A binder for the DUF6292 domain-containing protein of Thermomonospora curvata faced a chemically mixed site. Strands, loops and a helical segment placed aliphatic and aromatic side chains beside charged residues and exposed backbone. The problem was to cover the nonpolar surface without depriving the neighboring polar groups of hydrogen-bond partners.

The target sequence was: MHRSGKSQGYPAPHPDPKVDAFRPYIEKAVTALKEAGLTVIESWMDPCDPIDATIRLGGWALVWDEWDGWRLGVFVSGRQGVRTVLHDTVRFEGGPRLAVVELAQRVRDFTRGSVEQITGAALAEAAVR

The starting design, a minibinder of 91 residues, was: GKLSKEQANEFAFSLAGMLFLVRHKMDKKSAGYRLVVEGAALLQKNPDQPEKVLYEIIAEFEKRSGSFSSADRARLQRAFDAQLRANREAQ

The two are predicted to dock like this:
Amino acid sequence: MHRSGKSQGYPAPHPDPKVDAFRPYIEKAVTALKEAGLTVIESWMDPCDPIDATIRLGGWALVWDEWDGWRLGVFVSGRQGVRTVLHDTVRFEGGPRLAVVELAQRVRDFTRGSVEQITGAALAEAAVR
Amino acid sequence: GKLSKEQANEFAFSLAGMLFLVRHKMDKKSAGYRLVVEGAALLQKNPDQPEKVLYEIIAEFEKRSGSFSSADRARLQRAFDAQLRANREAQ
Repeated sequence: MHRSGKSQGYPAPHPDPKVDAFRPYIEKAVTALKEAGLTVIESWMDPCDPIDATIRLGGWALVWDEWDGWRLGVFVSGRQGVRTVLHDTVRFEGGPRLAVVELAQRVRDFTRGSVEQITGAALAEAAVR
Repeated sequence: GKLSKEQANEFAFSLAGMLFLVRHKMDKKSAGYRLVVEGAALLQKNPDQPEKVLYEIIAEFEKRSGSFSSADRARLQRAFDAQLRANREAQ
């Protein structure tokens, strides 16, 4: 039985093979986000037009869809089988095949800027300017 | 608070990101923007107490309720609700 939500966060296999075909890409995205130092709470994939996936990072989340790629925003609602609603979104360019290392870098740069403005000297000393 | 040190750090990062997300949609001269900047400064001063900081920001949000545009009020309310939900899920 899986006990650590922090160490997981990967999407479960989806019973629809058209949806599950994207699982390796979403798994790579989760791995890249974790390697960039971000906490991934959970993720899931959903069918229907467009096929999409959600990666929760806290009170905020990333959503990927097969048409337009990635957006980041305030997580309002969503779960497996229920379309995710984000607010105050920022869309990342690069489309649905954006390299996952680049996705993770963009999310980290977005959050690191906020962290540098808000948190103490230890985080500022770790930041690259 | 019953947050571990690690959970407190995770909360602080999440709150910082949330404040940044809502801020980028706000006019820099707005009351909403000012609240977010003040909240960010409070978090920077108290990085080890992010739960306390969140509740202080919410209290100030409620106190200033008449000063916000309807869009910024909704934006702030959704952000606070999302962060509070995330906290409960983390236990």

All structures were computed, and every effect on binding was a prediction that no experiment had checked.

At the outset, the binder's first helix set M18 and L21 against the target surface around G59, W60 and V74, with F20 beside target F110. Its fourth helix supplied salt bridges, from R75 to target D88 and from E89 to target R56. Each variant introduced replacements into the baseline, the best binder up to that point, which changed only when a variant surpassed it.

The variant F13L+S14A+Q83N was less likely to bind, by the model. Binder S14 had hydrogen-bonded to the backbone of target G59, Q83 had grazed the same glycine, and F13 had lacked a consistent partner. No reliable complex emerged. Removing the serine hydroxyl may have cost a polar anchor, although the replacements could not be judged separately.

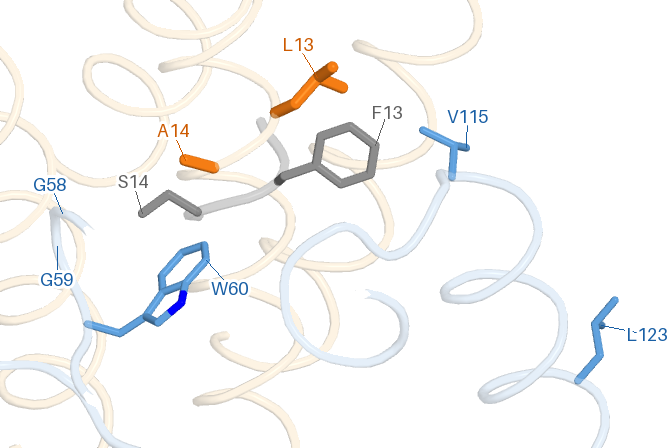
S14A and F13L near target G59, W60 and V115, with old side chains gray, new ones orange and target residues blue. The close-ups each come from a single predicted structure, whose polar contacts are dashed; the text counts only contacts that most of the models share.

With M18V, computed binding went up sharply, and this variant became the baseline. The methionine had rested against target G59 and V74, whereas valine met G59 and W60. A short, branched side chain has less flexibility to lose on binding, and it may have let the helix settle better. In the new baseline, binder F13 also reached target L38, W60 and R108.

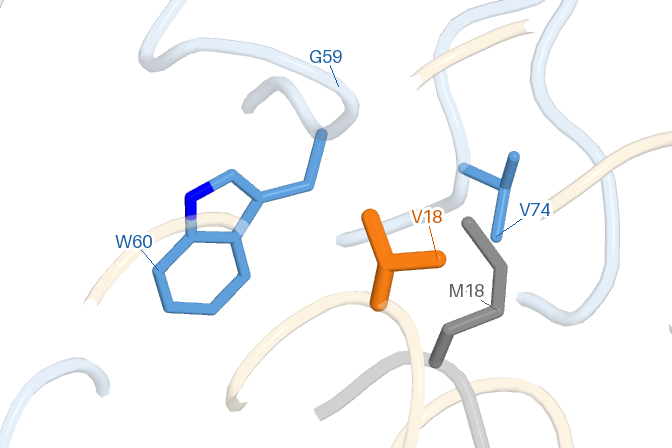
M18V beside target G59, W60 and V74.

H24R was disfavored by the calculation. The histidine had touched target V90 and hydrogen-bonded to the backbone of T89. Arginine kept V90 and reached target F110 but lost the hydrogen bond, suggesting that a compact, well-placed polar ring was worth more here than extra reach.

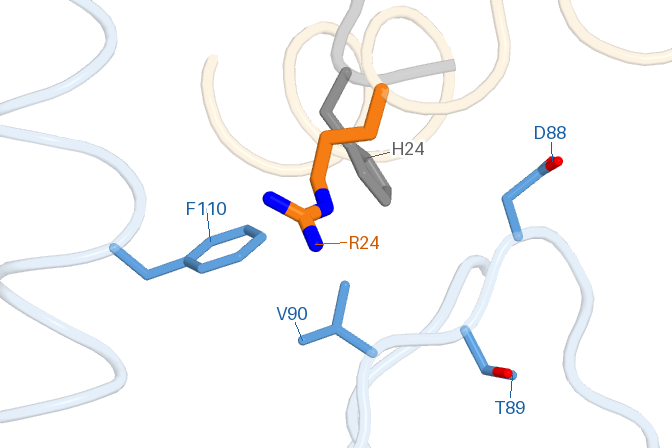
H24R with target T89, V90 and F110.

F20H+L21T+K29R was inferior by the score. Binder L21 had nestled among target W60, L72, G73, V74 and F110, of which the smaller, polar threonine retained only G73 and V74. Histidine at binder position 20 hydrogen-bonded to target S114 but gave up V115 and I118, while position 29 stayed out of contact. The binder also shifted. Poorer coverage of the nonpolar patch was a plausible cause, though not an isolated one.

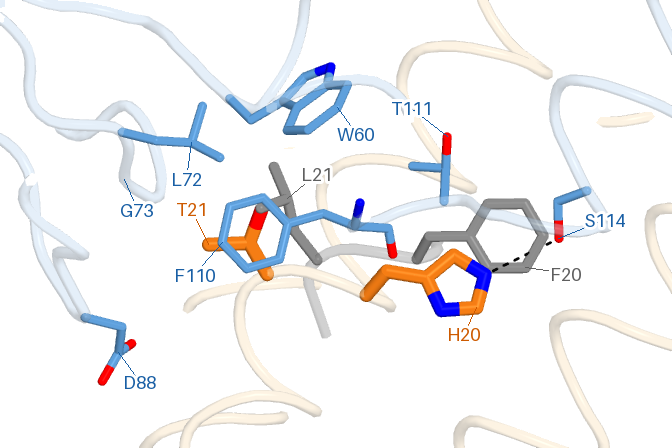
L21T and F20H among target W60, L72, G73, F110 and S114.

With R75E+A82G+R85K, computed binding fell steeply, and the binder could no longer be placed with confidence. Its R75 had formed a salt bridge with target D88, A82 had lain against target G59, and R85 had hydrogen-bonded to the backbone of target V76. Each replacement was suspect: glutamate would face a like charge, glycine can loosen a helix, and lysine lacks arginine's planar array of donors.

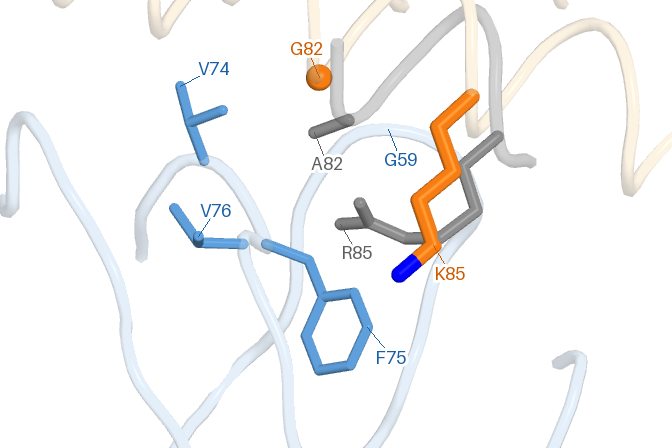
R85K and A82G near target G59, F75 and V76.

L21E+R34S+A86K was also strongly disfavored and yielded no dependable arrangement of the two proteins. Glutamate put a charge where leucine had met the hydrophobic patch around target W60 and V74, probably at a high cost in desolvation. Lysine may also have crowded target G58, which binder A86 had touched. Binder R34 had made no lasting contact.

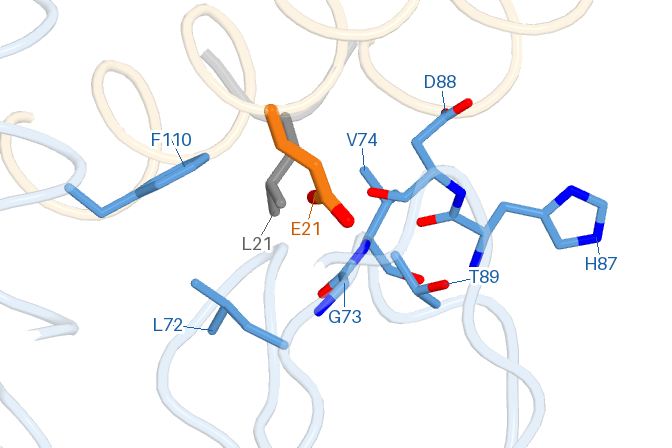
L21E, laid onto the earlier design's pose, near target L72, V74, D88 and F110.

E10D left computed binding essentially unchanged and was not retained. The shorter acid preserved contact with target T39 and added a hydrogen bond to it, while binder R23 switched its hydrogen bond from target S114 to Q117. Such bonds compete with water, which may explain the lack of net gain.

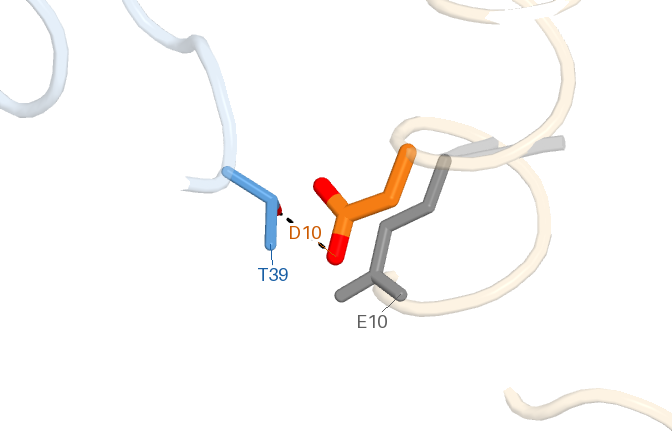
E10D beside target T39.

By the model, F20Y+K25R+K29W was far less likely to bind, and its position on the target was uncertain. Binder F20 had been surrounded by target F110, T111, S114, V115 and I118, where an added hydroxyl might have been hard to accommodate. Binder K25 had leaned on target D88, and K29 had no regular partner. The damage could not be assigned to one replacement.

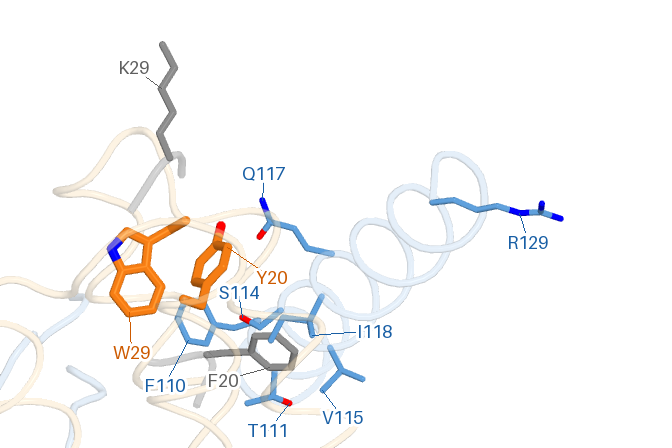
F20Y and K29W with target F110, T111, S114, V115 and I118.

K28N+V37A+R78F scored as inferior to the baseline. Phenylalanine at binder position 78 touched target V76 and H87 but could not reproduce arginine's hydrogen bond to H87. Alanine at position 37 surrendered valine's contacts with target I118 and L123, and binder position 28 remained uninvolved. Hydrogen bonds from binder R23 to target S114 and from binder R85 to the target V76 backbone also disappeared, so the cost may have been distributed.

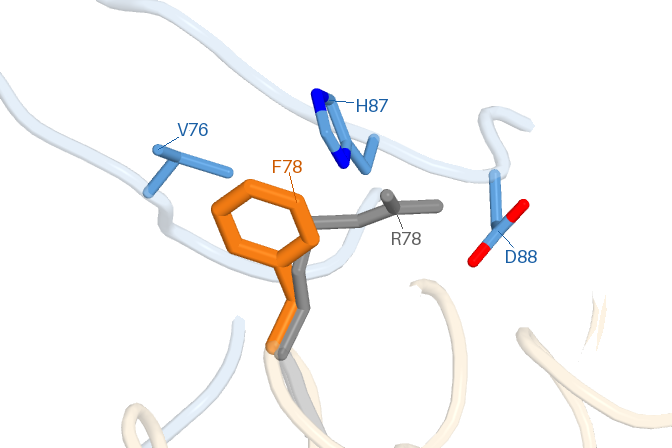
R78F near target V76, H87 and D88.

With F13W+K28F, computed binding went down sharply, and the model found no convincing placement for the binder. Its F13 had sat against target L38, W60 and R108, whereas its K28 lay in a loop with no consistent partner. The larger indole may not have fitted the space that phenylalanine occupied, though an effect of the loop replacement could not be excluded.

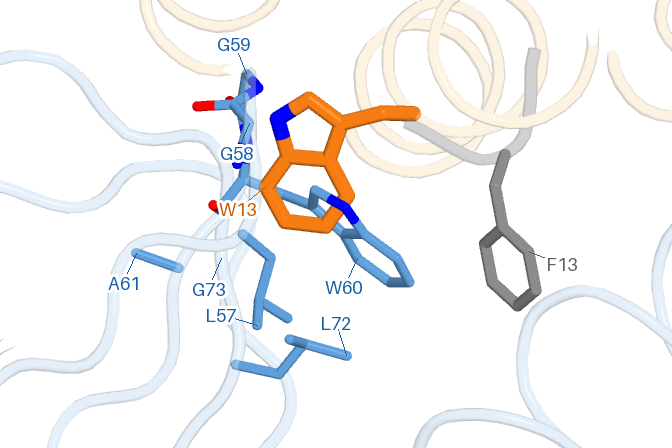
F13W, laid onto the earlier design's pose, near target L57, G59, W60 and L72.

V37A+A41V scored about the same as the baseline and was not adopted. Alanine again lost target I118 and L123, and valine at binder position 41 did not keep the original faint contact with target T119. These second-helix contacts therefore appeared dispensable, making V37A a less likely explanation for the decline with K28N+V37A+R78F.

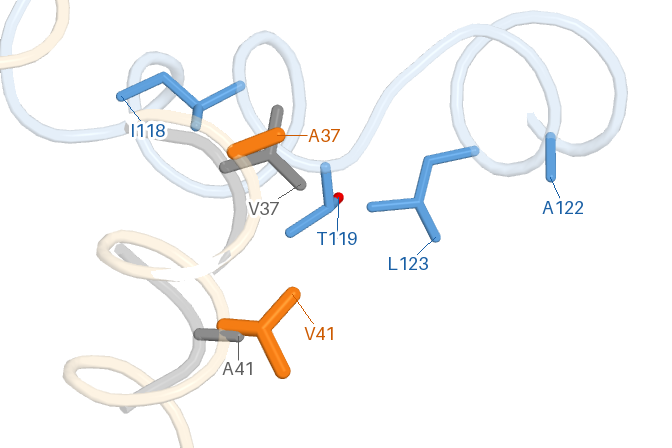
V37A and A41V with target I118, T119, A122 and L123.

R23Y+H24Y drove computed binding far down. The tyrosines preserved nonpolar contact, position 23 with target I118 and position 24 with target V90 and now F110. However, the original hydrogen bonds to target S114 and the T89 backbone were gone. Since the S114 bond had also vanished in neutral variants, the loss at binder H24 seemed the likelier cause, in keeping with H24R.

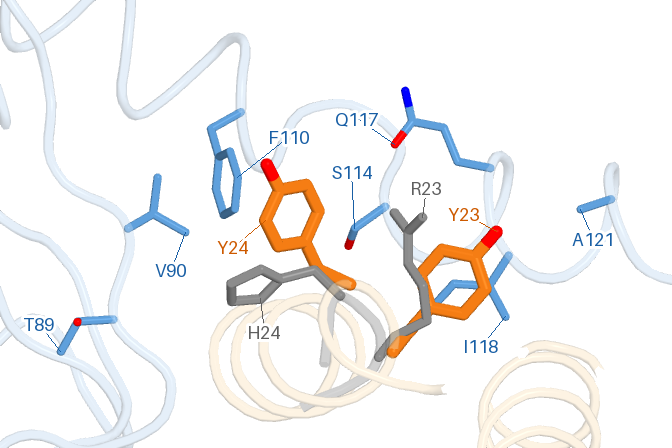
H24Y and R23Y near target T89, V90, F110, S114 and I118.

E10I+A16G+Y33Q was much inferior by the score and gave no trustworthy complex. Binder E10 had rested on target T39, A16 had brushed target T111 and V115, and Y33 had no steady role at the interface. These modest contacts did not explain so large a loss, although glycine or the removal of an aromatic ring might have unsettled the binder's fold.

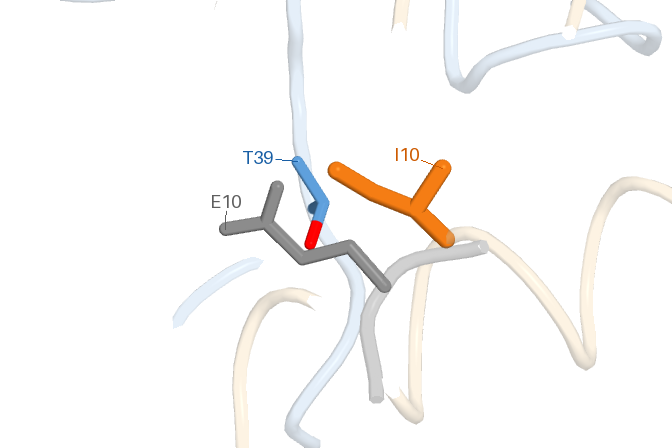
E10I beside target T39, with the variant laid onto the earlier design's pose.

R75T+R85F was heavily disfavored by the calculation. Threonine only skimmed target D88, ending the salt bridge, and phenylalanine found no stable contact in place of arginine's hydrogen bond to the target V76 backbone. Binder R23 also lost its bond to target S114. No repelling charge had been introduced, which suggested that simply removing the fourth helix's polar links was costly.

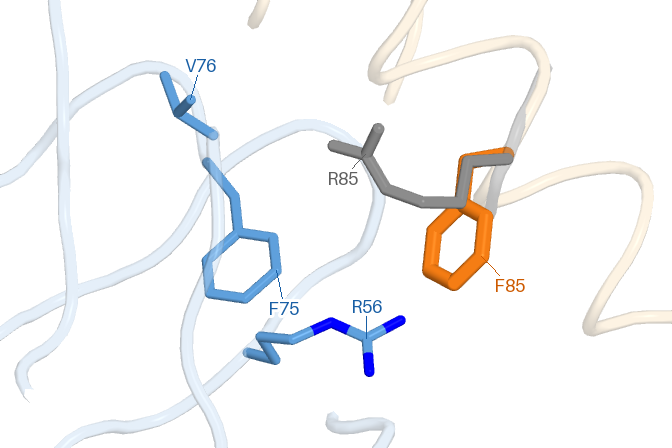
R85F near target R56, F75 and V76.

G1N+F20G was more likely to bind, by the model, and became the baseline. Binder position 1 made no persistent contact before or after. Glycine at position 20 abandoned the ring's broad contacts and scarcely reached target F110, but the binder shifted, bringing its A16 against target T111 and its H24 against target F110. Removing the ring probably allowed a better overall fit, although F20G was not tested alone.

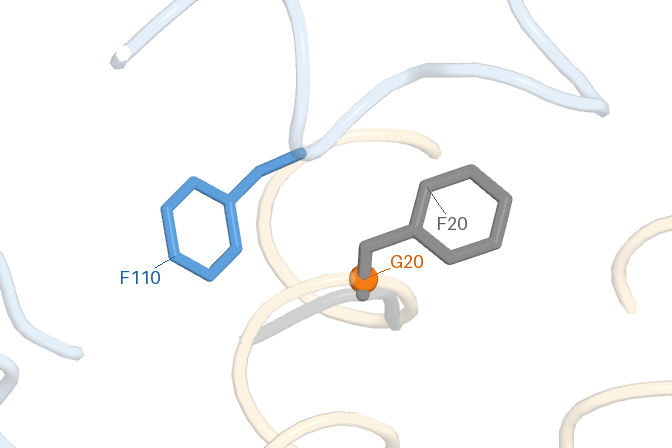
F20G beside target F110, with the old binder laid onto the new pose.

Against this baseline, A16R lowered computed binding. Alanine had fitted against target T111 and V115. Arginine kept T111 and hydrogen-bonded to its backbone, but the binder moved, and both this position and binder F13 lost target V115. The added bond apparently did not compensate for disturbing a close fit.

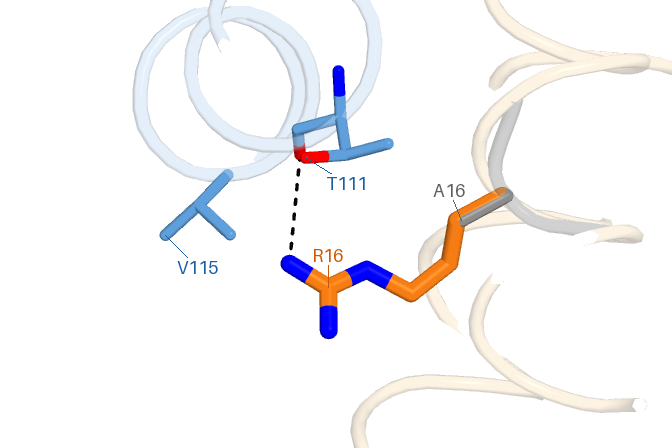
A16R near target T111 and V115, with the old binder laid onto the new pose.

G20L+R85I was far inferior by the score. Leucine restored contact with target F110, T111, S114 and V115, yet binder A16 lost target T111 and binder K25 lost its hydrogen bond to the target T89 backbone. Isoleucine could not replace the bonds from binder R85 to the backbone of target F75 and V76. Renewed bulk, missing donors or both could have been responsible.

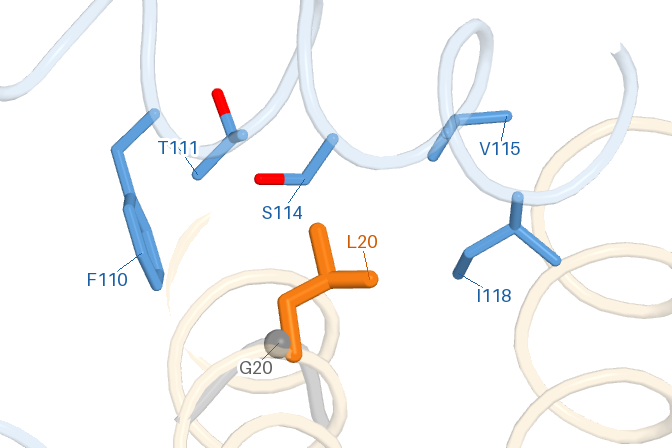
G20L among target F110, T111, S114 and V115, with the old binder laid onto the new pose.

L21I+R78I+A90L was favored by the calculation and carried forward. Binder I21 kept target W60, L72, G73 and V74, exchanging F110 for D88. Binder I78 still lay against target H87, without arginine's hydrogen bond to it or salt bridge to D88. Binder L90 reached target I41, which alanine had not, while binder V18 and A82 lost target W60 and G59, respectively. New hydrophobic contact may have outweighed the losses, but the credit belonged to the combination.

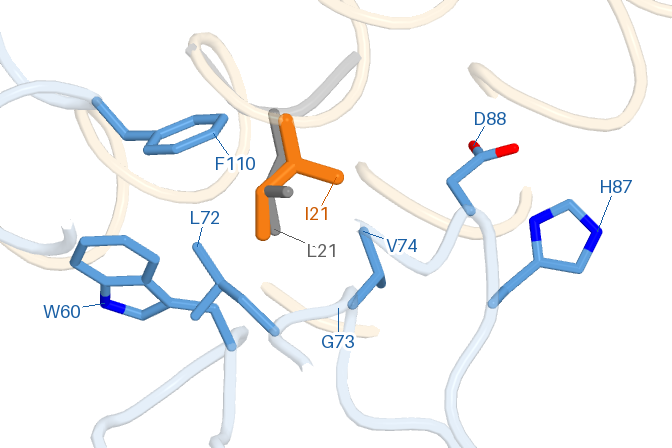
L21I among target W60, L72, G73, V74 and D88.

V22I made no appreciable difference to computed binding and was not kept. Valine and isoleucine both made only glancing contact with target V74 and D88, so the extra carbon apparently found little to cover.

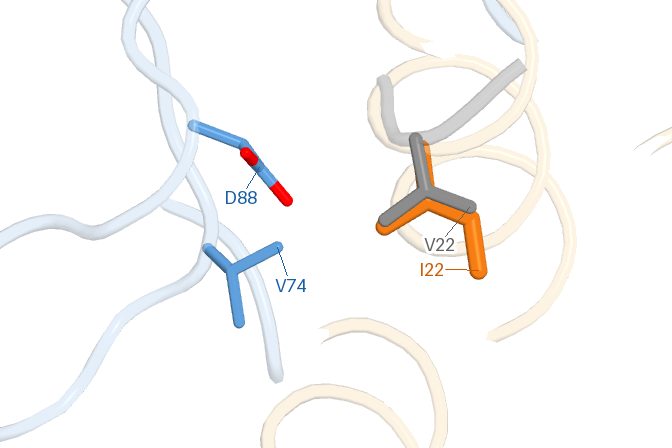
V22I near target V74 and D88.

The best design thus carried G1N+M18V+F20G+L21I+R78I+A90L. Its interface was predicted with confidence, and by the model it was far more likely to bind than the starting design.

Its sequence was: NKLSKEQANEFAFSLAGVLGIVRHKMDKKSAGYRLVVEGAALLQKNPDQPEKVLYEIIAEFEKRSGSFSSADRARLQIAFDAQLRANRELQ

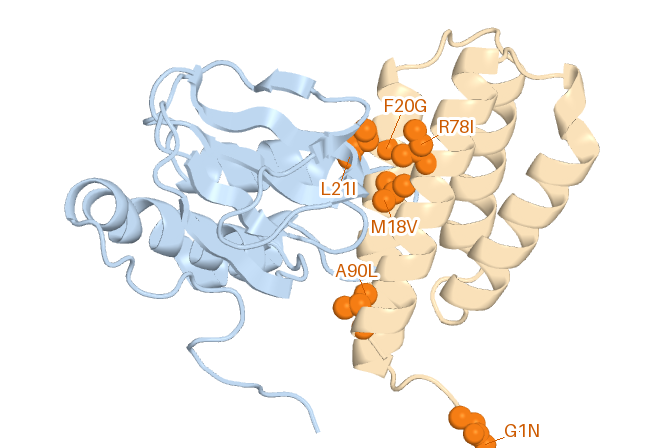
The final complex, with the target pale blue, the binder pale orange and side chains that differ from the start as orange spheres.

The predictions favored a binder whose first helix presented compact side chains around an aliphatic center. Valine at position 18, against target G59, gave the clearest single gain. Position 21 suited leucine or isoleucine against target W60, L72 and V74, while alanine at binder position 16 and probably glycine at 20 suited the surface near target F110 and T111. Histidine was preferred at binder position 24, beside target V90, and the binder's S14 and K25 bonded to target backbone.

On the fourth helix, the favored design kept R75 opposite target D88, R85 at the backbone of target F75 and V76, and E89 opposite target R56, with aliphatic residues at binder positions 78 and 90. Though much of the evidence came from combined replacements, the predictions argued against polarity or charge at position 21, added bulk at 13, 16, 20 or 24, and giving up the arginines at 75 and 85.